# A nanobody against a FlgN family protein

Target, a FlgN family protein (possibly one domain of it): MNNLLTTLDKMQEVLSSLREVMNEEQQQLASGLINGNLLQRITEDKSALLSTLNYLDEMRRTTEQSVGTQAPYRGNSDMARRWTAIQKHTCQLRDANTHNGLLLQQQMRFTNDALSVLKPHQTQAFYGPDGLGKGQSTLSRKG

Starting nanobody: QVQLQESGGGLVQAGGSLRLSCAASGNISSLRIMGWYRQAPGKEREFVAAIFSDGLTLYADSVKGRFTISRDNAKNTVYLQMNSLKPEDTAVYYCASIGNGYWGQGTQVTVSS

Folding the sequences together gives this model.
């Protein structure tokens, strides 16, 4: 009910925002017409949300050491429930991200065949394979 | 929708200070997470700082103790006070409403040695 509880609530808030962005991504990919600028903005927003989540997770771990507890918070049912929800939503978002990646692959193939467009302008160079999962040094320490 | 406009960038000598501003306009009924990112030439864009609507702040390790993010909800403006600037802080700085898909156009900060 202090800084740690607040941090867990902020992590859930960020996960909810990420779910909304990924739902928007899925809708765009399912439309059959790729809007490269919109997908680039979606990719950047997902990356921003993921980096925010990673910094919140770092804050959570620092606060745990300060107050002498750790996940999964077995002695505190309010924190334990929040932690379980965070883990569940994270797994669901990982599955959704894989699904959207497959949809993007199919749409890029159709666009390239029909329009002979070879190189996306900025998205691949900036947010390629590691743009969404890439972190600062603290992000990649555990992953 | 919401438009974000950065200002306050420029050229400054190492050890100096700058204050960046990010004015939000348009439909901004609830911008819960505001943040600053930066991109140096030839590098990927990186997180700098974020502030939640309740005042919680997050900082990248490279800027902790030197940079301070704040927000003035009455003016719909977010600030980044940058002190003890180093040449490695040279970048285009972007304001963002994280999770809403709003990004500014960027402002150049150049720190000369």

The site is helical and draws on two stretches of the target, T6 to V21 and R41 to M59. It mixes nonpolar residues such as V14, A48, L49 and M59 with charged ones such as K10, E13 and D45. Residues are numbered sequentially along each chain, without an antibody numbering scheme.

All structures and binding effects here are predicted by computation, and none is measured. Each round mutates the binder and is compared with the baseline, the best design so far.

## The three CDR loops against the helices

Round 1. Binder R32 in CDR1 forms a salt bridge with target E13, and F52 in CDR2 rests on target K10, V14, T52 and L56. What does R32K/F52T do?

Result: The pair is expected to hurt badly, and no reliable pose emerges. Lysine keeps the charge, whereas threonine gives up a broad ring. Lost packing is a plausible cause, though the two mutations are not separated.

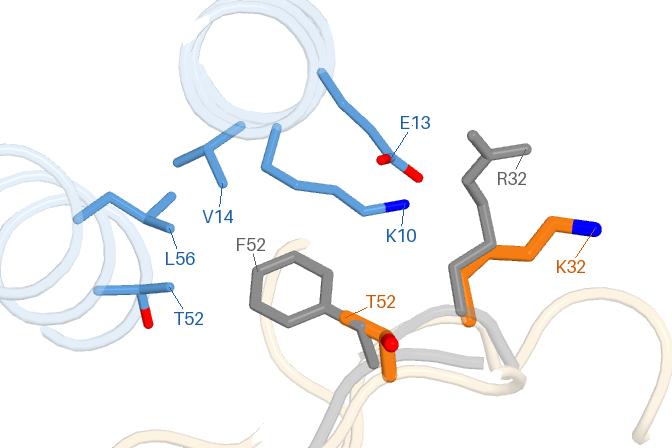
R32K/F52T laid onto the earlier pose near target K10, E13 and V14, with old side chains gray, new ones orange and target residues blue. The close-ups each come from a single predicted structure, whose polar contacts are dashed; a bond that most other predictions lack is treated as absent in the text.

Round 2. Binder I98 in CDR3 lies against target A48 and L49. How does I98P fare?

Result: It is expected to help, and P98 enters the baseline. Proline keeps both contacts. Binder Y37 gains a hydrogen bond to target T52 and binder W103 gains one to target D45, while the R32 salt bridge to target E13 goes. Proline's restricted backbone may settle the loop in a useful position.

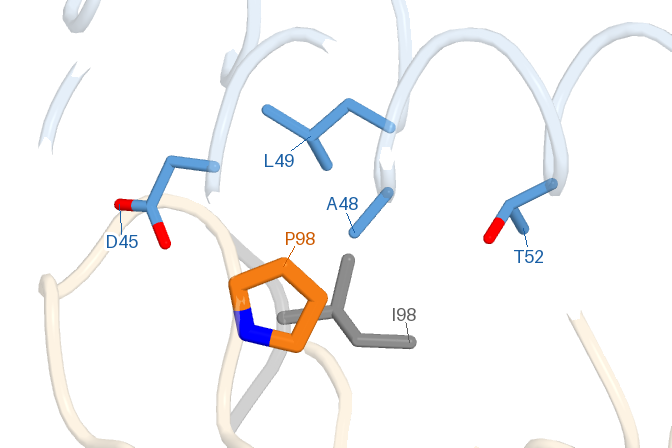
I98P with target D45, A48, L49 and T52.

Round 3. Binder N100 in CDR3 only grazes target D45. What follows from N100G?

Result: No real change is expected, so N100 stays. Glycine grazes D45 too, and binder R32 stops packing on target E13. The asparagine side chain seems to contribute little.

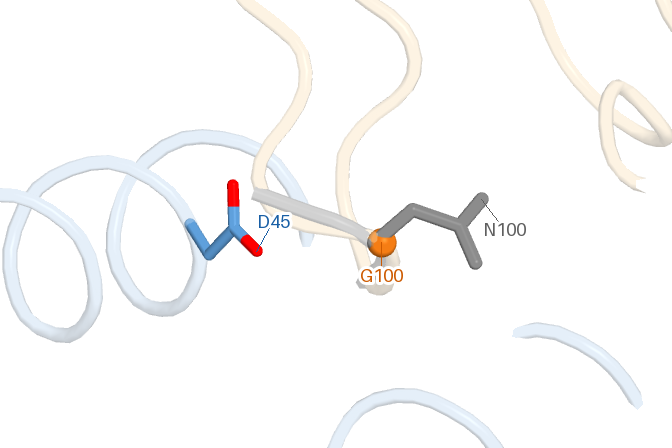
N100G beside target D45.

## Around target K10 and A48

Round 4. Binder D54 in CDR2 makes a salt bridge with target K10. What happens with D54N?

Result: This mutation is expected to hurt severely, leaving no dependable pose. Asparagine is about the size of aspartate but neutral, which suggests that the negative charge opposite K10 matters.

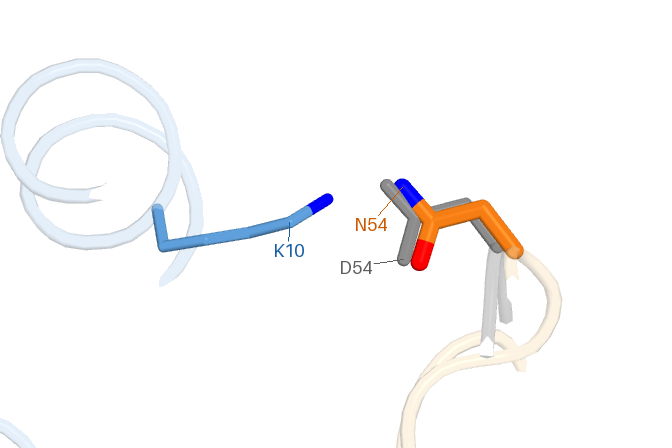
D54N, placed on the earlier pose, with target K10.

Round 5. Binder Y59 in CDR2 brushes target Y55, and P98 sits on target A48 and L49. How does Y59M/P98R compare?

Result: Together they are expected to hurt greatly, and the binder cannot be placed with confidence. A long, charged arginine may fit poorly on that small nonpolar patch, but Y59M could share the blame.

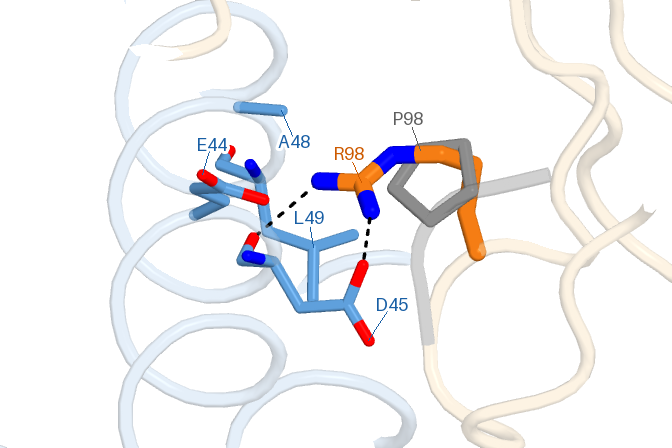
P98R with target E44, D45, A48 and L49.

Round 6. In this baseline, binder F52 packs against target K10 and V14. What is the effect of F52L?

Result: It is expected to hurt a great deal, with no trustworthy pose. Leucine is also hydrophobic, so the position appears to need more than that, perhaps the reach and flat face of a ring.

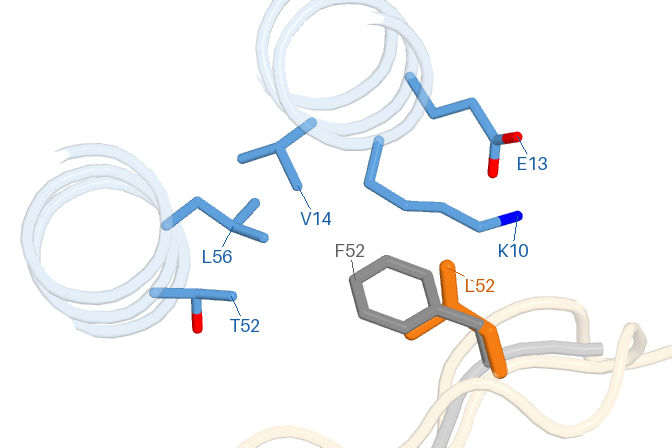
F52L overlaid on the earlier pose, among target K10, E13, V14, T52 and L56.

## CDR2 and binder position 101

Round 7. Binder L58 in CDR2 touches target Y55, L56 and M59, while the backbone of G101 in CDR3 hydrogen-bonds to target D45. What comes of L58I/G101F?

Result: The combination is expected to hurt. I58 loses target Y55. F101 keeps the backbone bond and adds packing on target V21, E24, R41, I42 and D45. The extra contact brings no net gain, and either mutation could account for the setback.

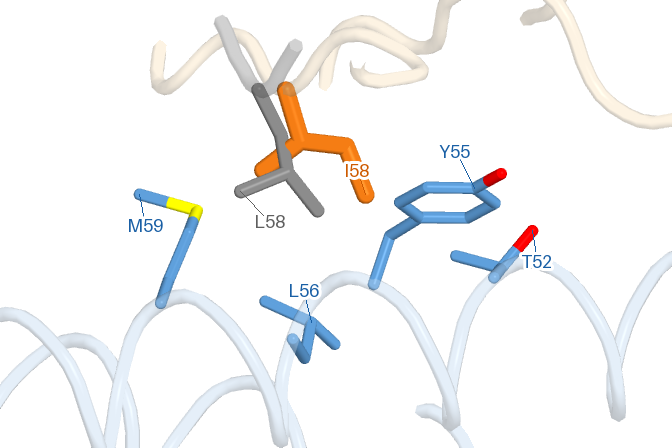
L58I with target T52, Y55, L56 and M59.

Round 8. The ring of binder F52 meets target K10 and V14. How does F52Y perform?

Result: Tyrosine is expected to hurt sharply. It retains target K10 but loses V14, and binder R32 no longer packs on target E13. The added hydroxyl may be hard to accommodate in a snug, partly nonpolar space.

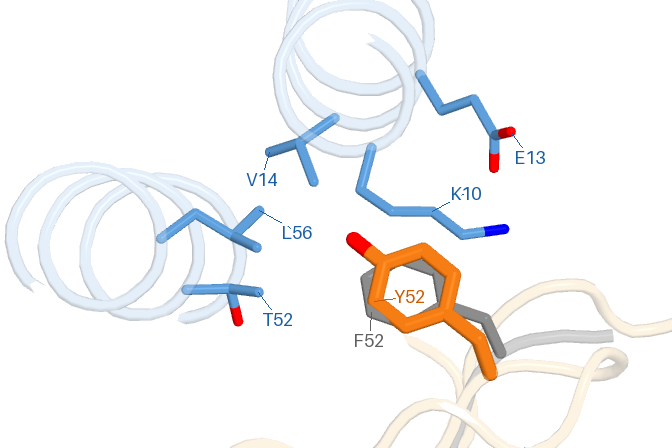
F52Y near target K10, E13, V14, T52 and L56.

Round 9. Binder G101 reaches target D45 through its backbone. What does G101I do alone?

Result: It is expected to hurt. Isoleucine keeps the bond and packs on target R41, but binder Y37 loses its hydrogen bond to target T52 and R32 its packing on target E13. With G101F also part of a setback, bulk here may shift the binder or restrict a loop that benefits from glycine.

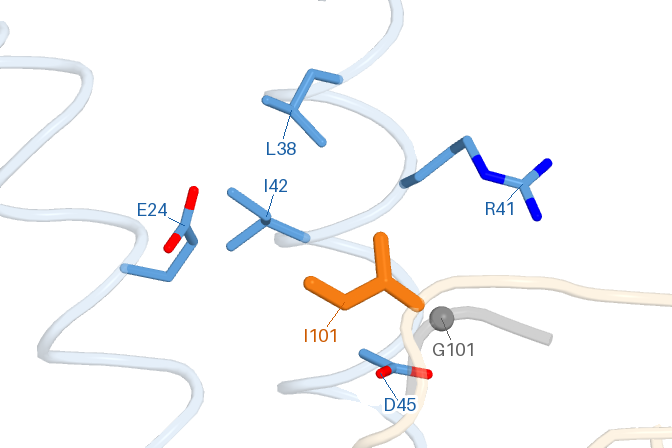
G101I with target E24, L38, R41, I42 and D45.

Round 10. Binder F52 covers target K10 and V14. What about F52V?

Result: The swap is expected to hurt heavily, and no convincing pose is found. Valine is probably too short to fill the space that the ring occupies.

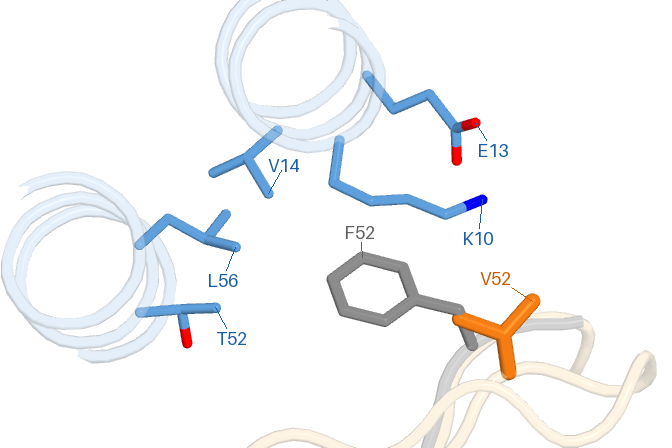
F52V set on the earlier pose beside target K10, E13, V14, T52 and L56.

Round 11. Binder Y59 has only a glancing contact with target Y55. What does Y59R change?

Result: Predicted binding is about the same, and Y59 is kept. Arginine makes the same marginal contact. This tolerance points toward P98R as the problem in round 5, although methionine at 59 is not tested alone.

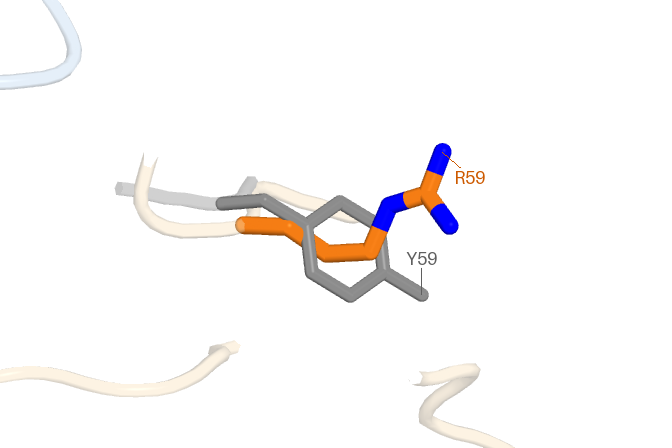
Y59R, with no target residue close enough to be drawn.

## CDR3 near target D45

Round 12. Binder P98 packs on target A48 and L49. How does P98T compare?

Result: It is expected to make little difference, so P98 remains. Threonine holds both contacts. Binder R32 regains its salt bridge with target E13 but loses a hydrogen bond to target S17, and binder Y37 loses its bond to target T52. Proline's rigidity is thus not essential, and compact size may be what both residues offer over isoleucine.

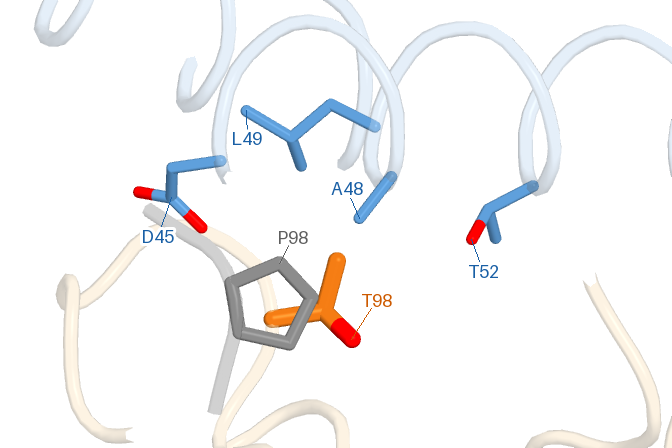
P98T with target D45, A48, L49 and T52.

Round 13. In CDR3, binder S97 skims target D45, and the G99 backbone hydrogen-bonds to it. What does S97R/G99N do?

Result: These mutations are expected to hurt substantially. R97 finds no lasting target contact, despite its positive charge. N99 loses the backbone bond and only brushes target S17, E20, V21 and L49, while binder R32 loses its bond to S17. The larger side chains may distort the loop, but their separate effects are unknown.

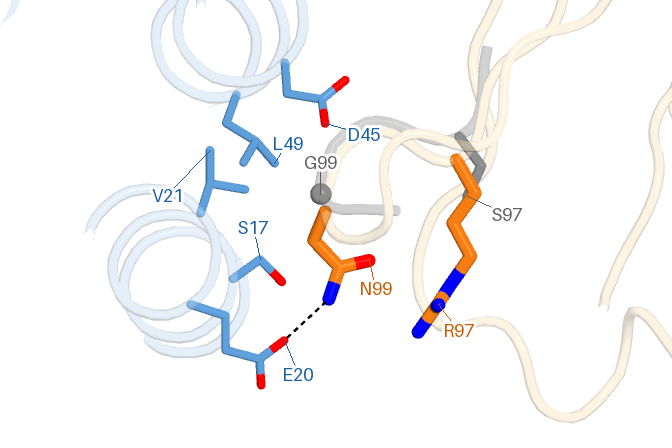
S97R/G99N with target S17, E20, V21, D45 and L49.

## CDR2 beside target M59, and the CDR3 loop

Round 14. Binder F52 lies on target K10 and V14, and binder L58 on target Y55, L56 and M59. What happens with F52R/L58F?

Result: The pair is expected to hurt severely and yields no credible pose. Arginine would bring positive charge close to target K10. Given the other substitutions at 52, that mutation may be enough, leaving L58F unjudged.

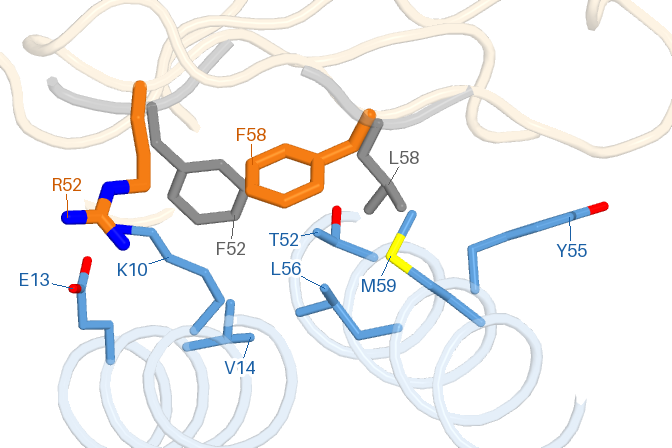
F52R/L58F superimposed on the earlier pose, near target K10, V14, Y55, L56 and M59.

Round 15. Binder L56 in CDR2 now contacts target T6 and K10. How does L56F fare?

Result: Phenylalanine is expected to help, and F56 joins P98 in the baseline. It keeps both contacts and also reaches target L56 and M59. The larger ring probably covers more nonpolar surface by spanning the two stretches of the site.

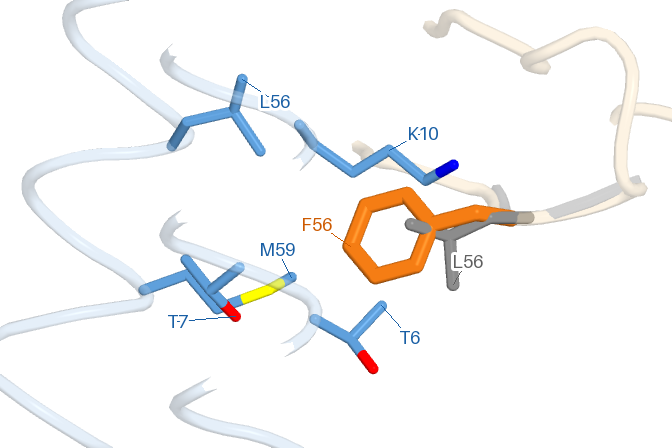
Binder L56F with target T6, T7, K10, L56 and M59.

Round 16. Binder S97 still grazes target D45, and G99 still bonds to it through the backbone. What is the effect of S97Y/G99L?

Result: This pair is expected to hurt badly. Y97 makes no persistent target contact, and L99 trades the backbone bond for packing on target E20. Binder F47 gains contact with target S51. As in round 13, an enlarged residue 97 offers the target nothing and may crowd the loop, though position 99 could also be responsible.

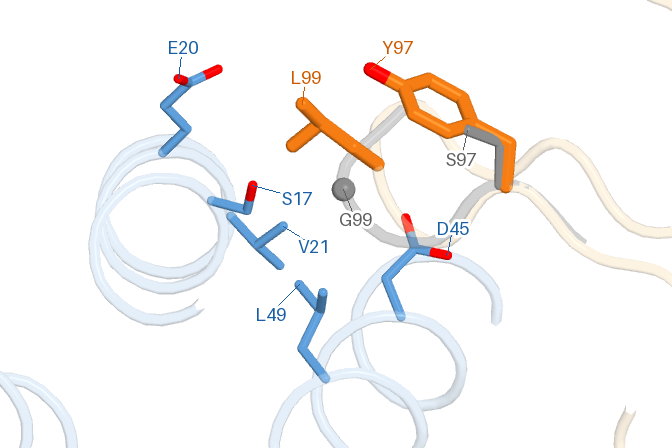
S97Y/G99L with target S17, E20, V21, D45 and L49.

Round 17. Binder L58 packs on target T52, Y55, L56 and M59, and G99 has its backbone bond to target D45. What does L58V/G99T bring?

Result: The two together are expected to help, and both enter the baseline. V58 keeps all those contacts except target T52, which binder F47 and F52 now touch, and F47 also gains target S51. T99 hydrogen-bonds to target S17 and packs on S17 and E20, while neither 99 nor 101 keeps its backbone bond to D45. Valine may let the rings sit closer and threonine may supply a new anchor, but neither can be credited alone.

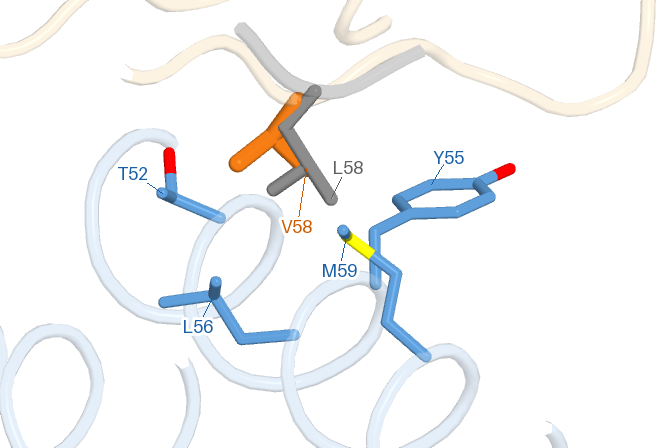
L58V with target T52, Y55, L56 and M59.

Round 18. Binder F52 now touches target K10, E13, V14 and T52, while T99 bonds to target S17 and packs on S17 and E20. How does F52D/T99Y compare?

Result: It is expected to hurt greatly, with no reliable pose. Aspartate removes the ring and puts negative charge near target E13, and tyrosine may be too large for threonine's place. The change at 52 could suffice.

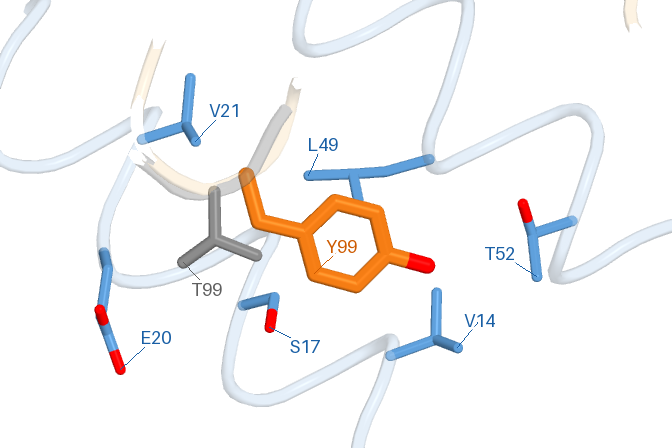
F52D/T99Y laid onto the earlier pose, with target V14, S17, E20, V21, L49 and T52.

## The whole interface

The best design comes from round 17, carries L56F/L58V/I98P/G99T, and is predicted to bind far better than the start, with a confidently modelled interface.

Its sequence: QVQLQESGGGLVQAGGSLRLSCAASGNISSLRIMGWYRQAPGKEREFVAAIFSDGFTVYADSVKGRFTISRDNAKNTVYLQMNSLKPEDTAVYYCASPTNGYWGQGTQVTVSS

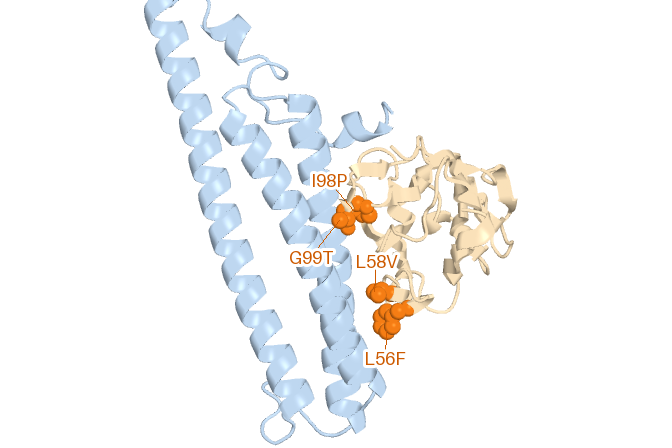
The final complex, with the target pale blue, the binder pale orange and the side chains that differ from the start as orange spheres.

## What this target wants from a binder

The predictions favor phenylalanine at binder 52, against target K10, E13, V14 and T52, and a negative charge at binder 54, opposite target K10. Even F52L, F52Y and D54N are costly. They also favor a ring at binder 56 that reaches from target T6 and K10 to L56 and M59.

In CDR3, they favor a compact proline or threonine at 98, over target A48 and L49. Valine at 58, on target Y55, L56 and M59, is favored as a pair with threonine at 99, which bonds to target S17. Binder 59 and 100 tolerate the single mutations tried there.

The framework contributes too, though it is never mutated: binder F47 lies on target S51, T52 and Y55, Y37 and W103 meet target A48, and R45 pairs with target E44. In CDR1, R32 ends up paired with target E20.

The predictions argue against replacing F52, neutralizing D54 or adding bulk at 101. Less certainly, because they come only with other mutations, large residues at 97 and arginine at 98 are also best avoided.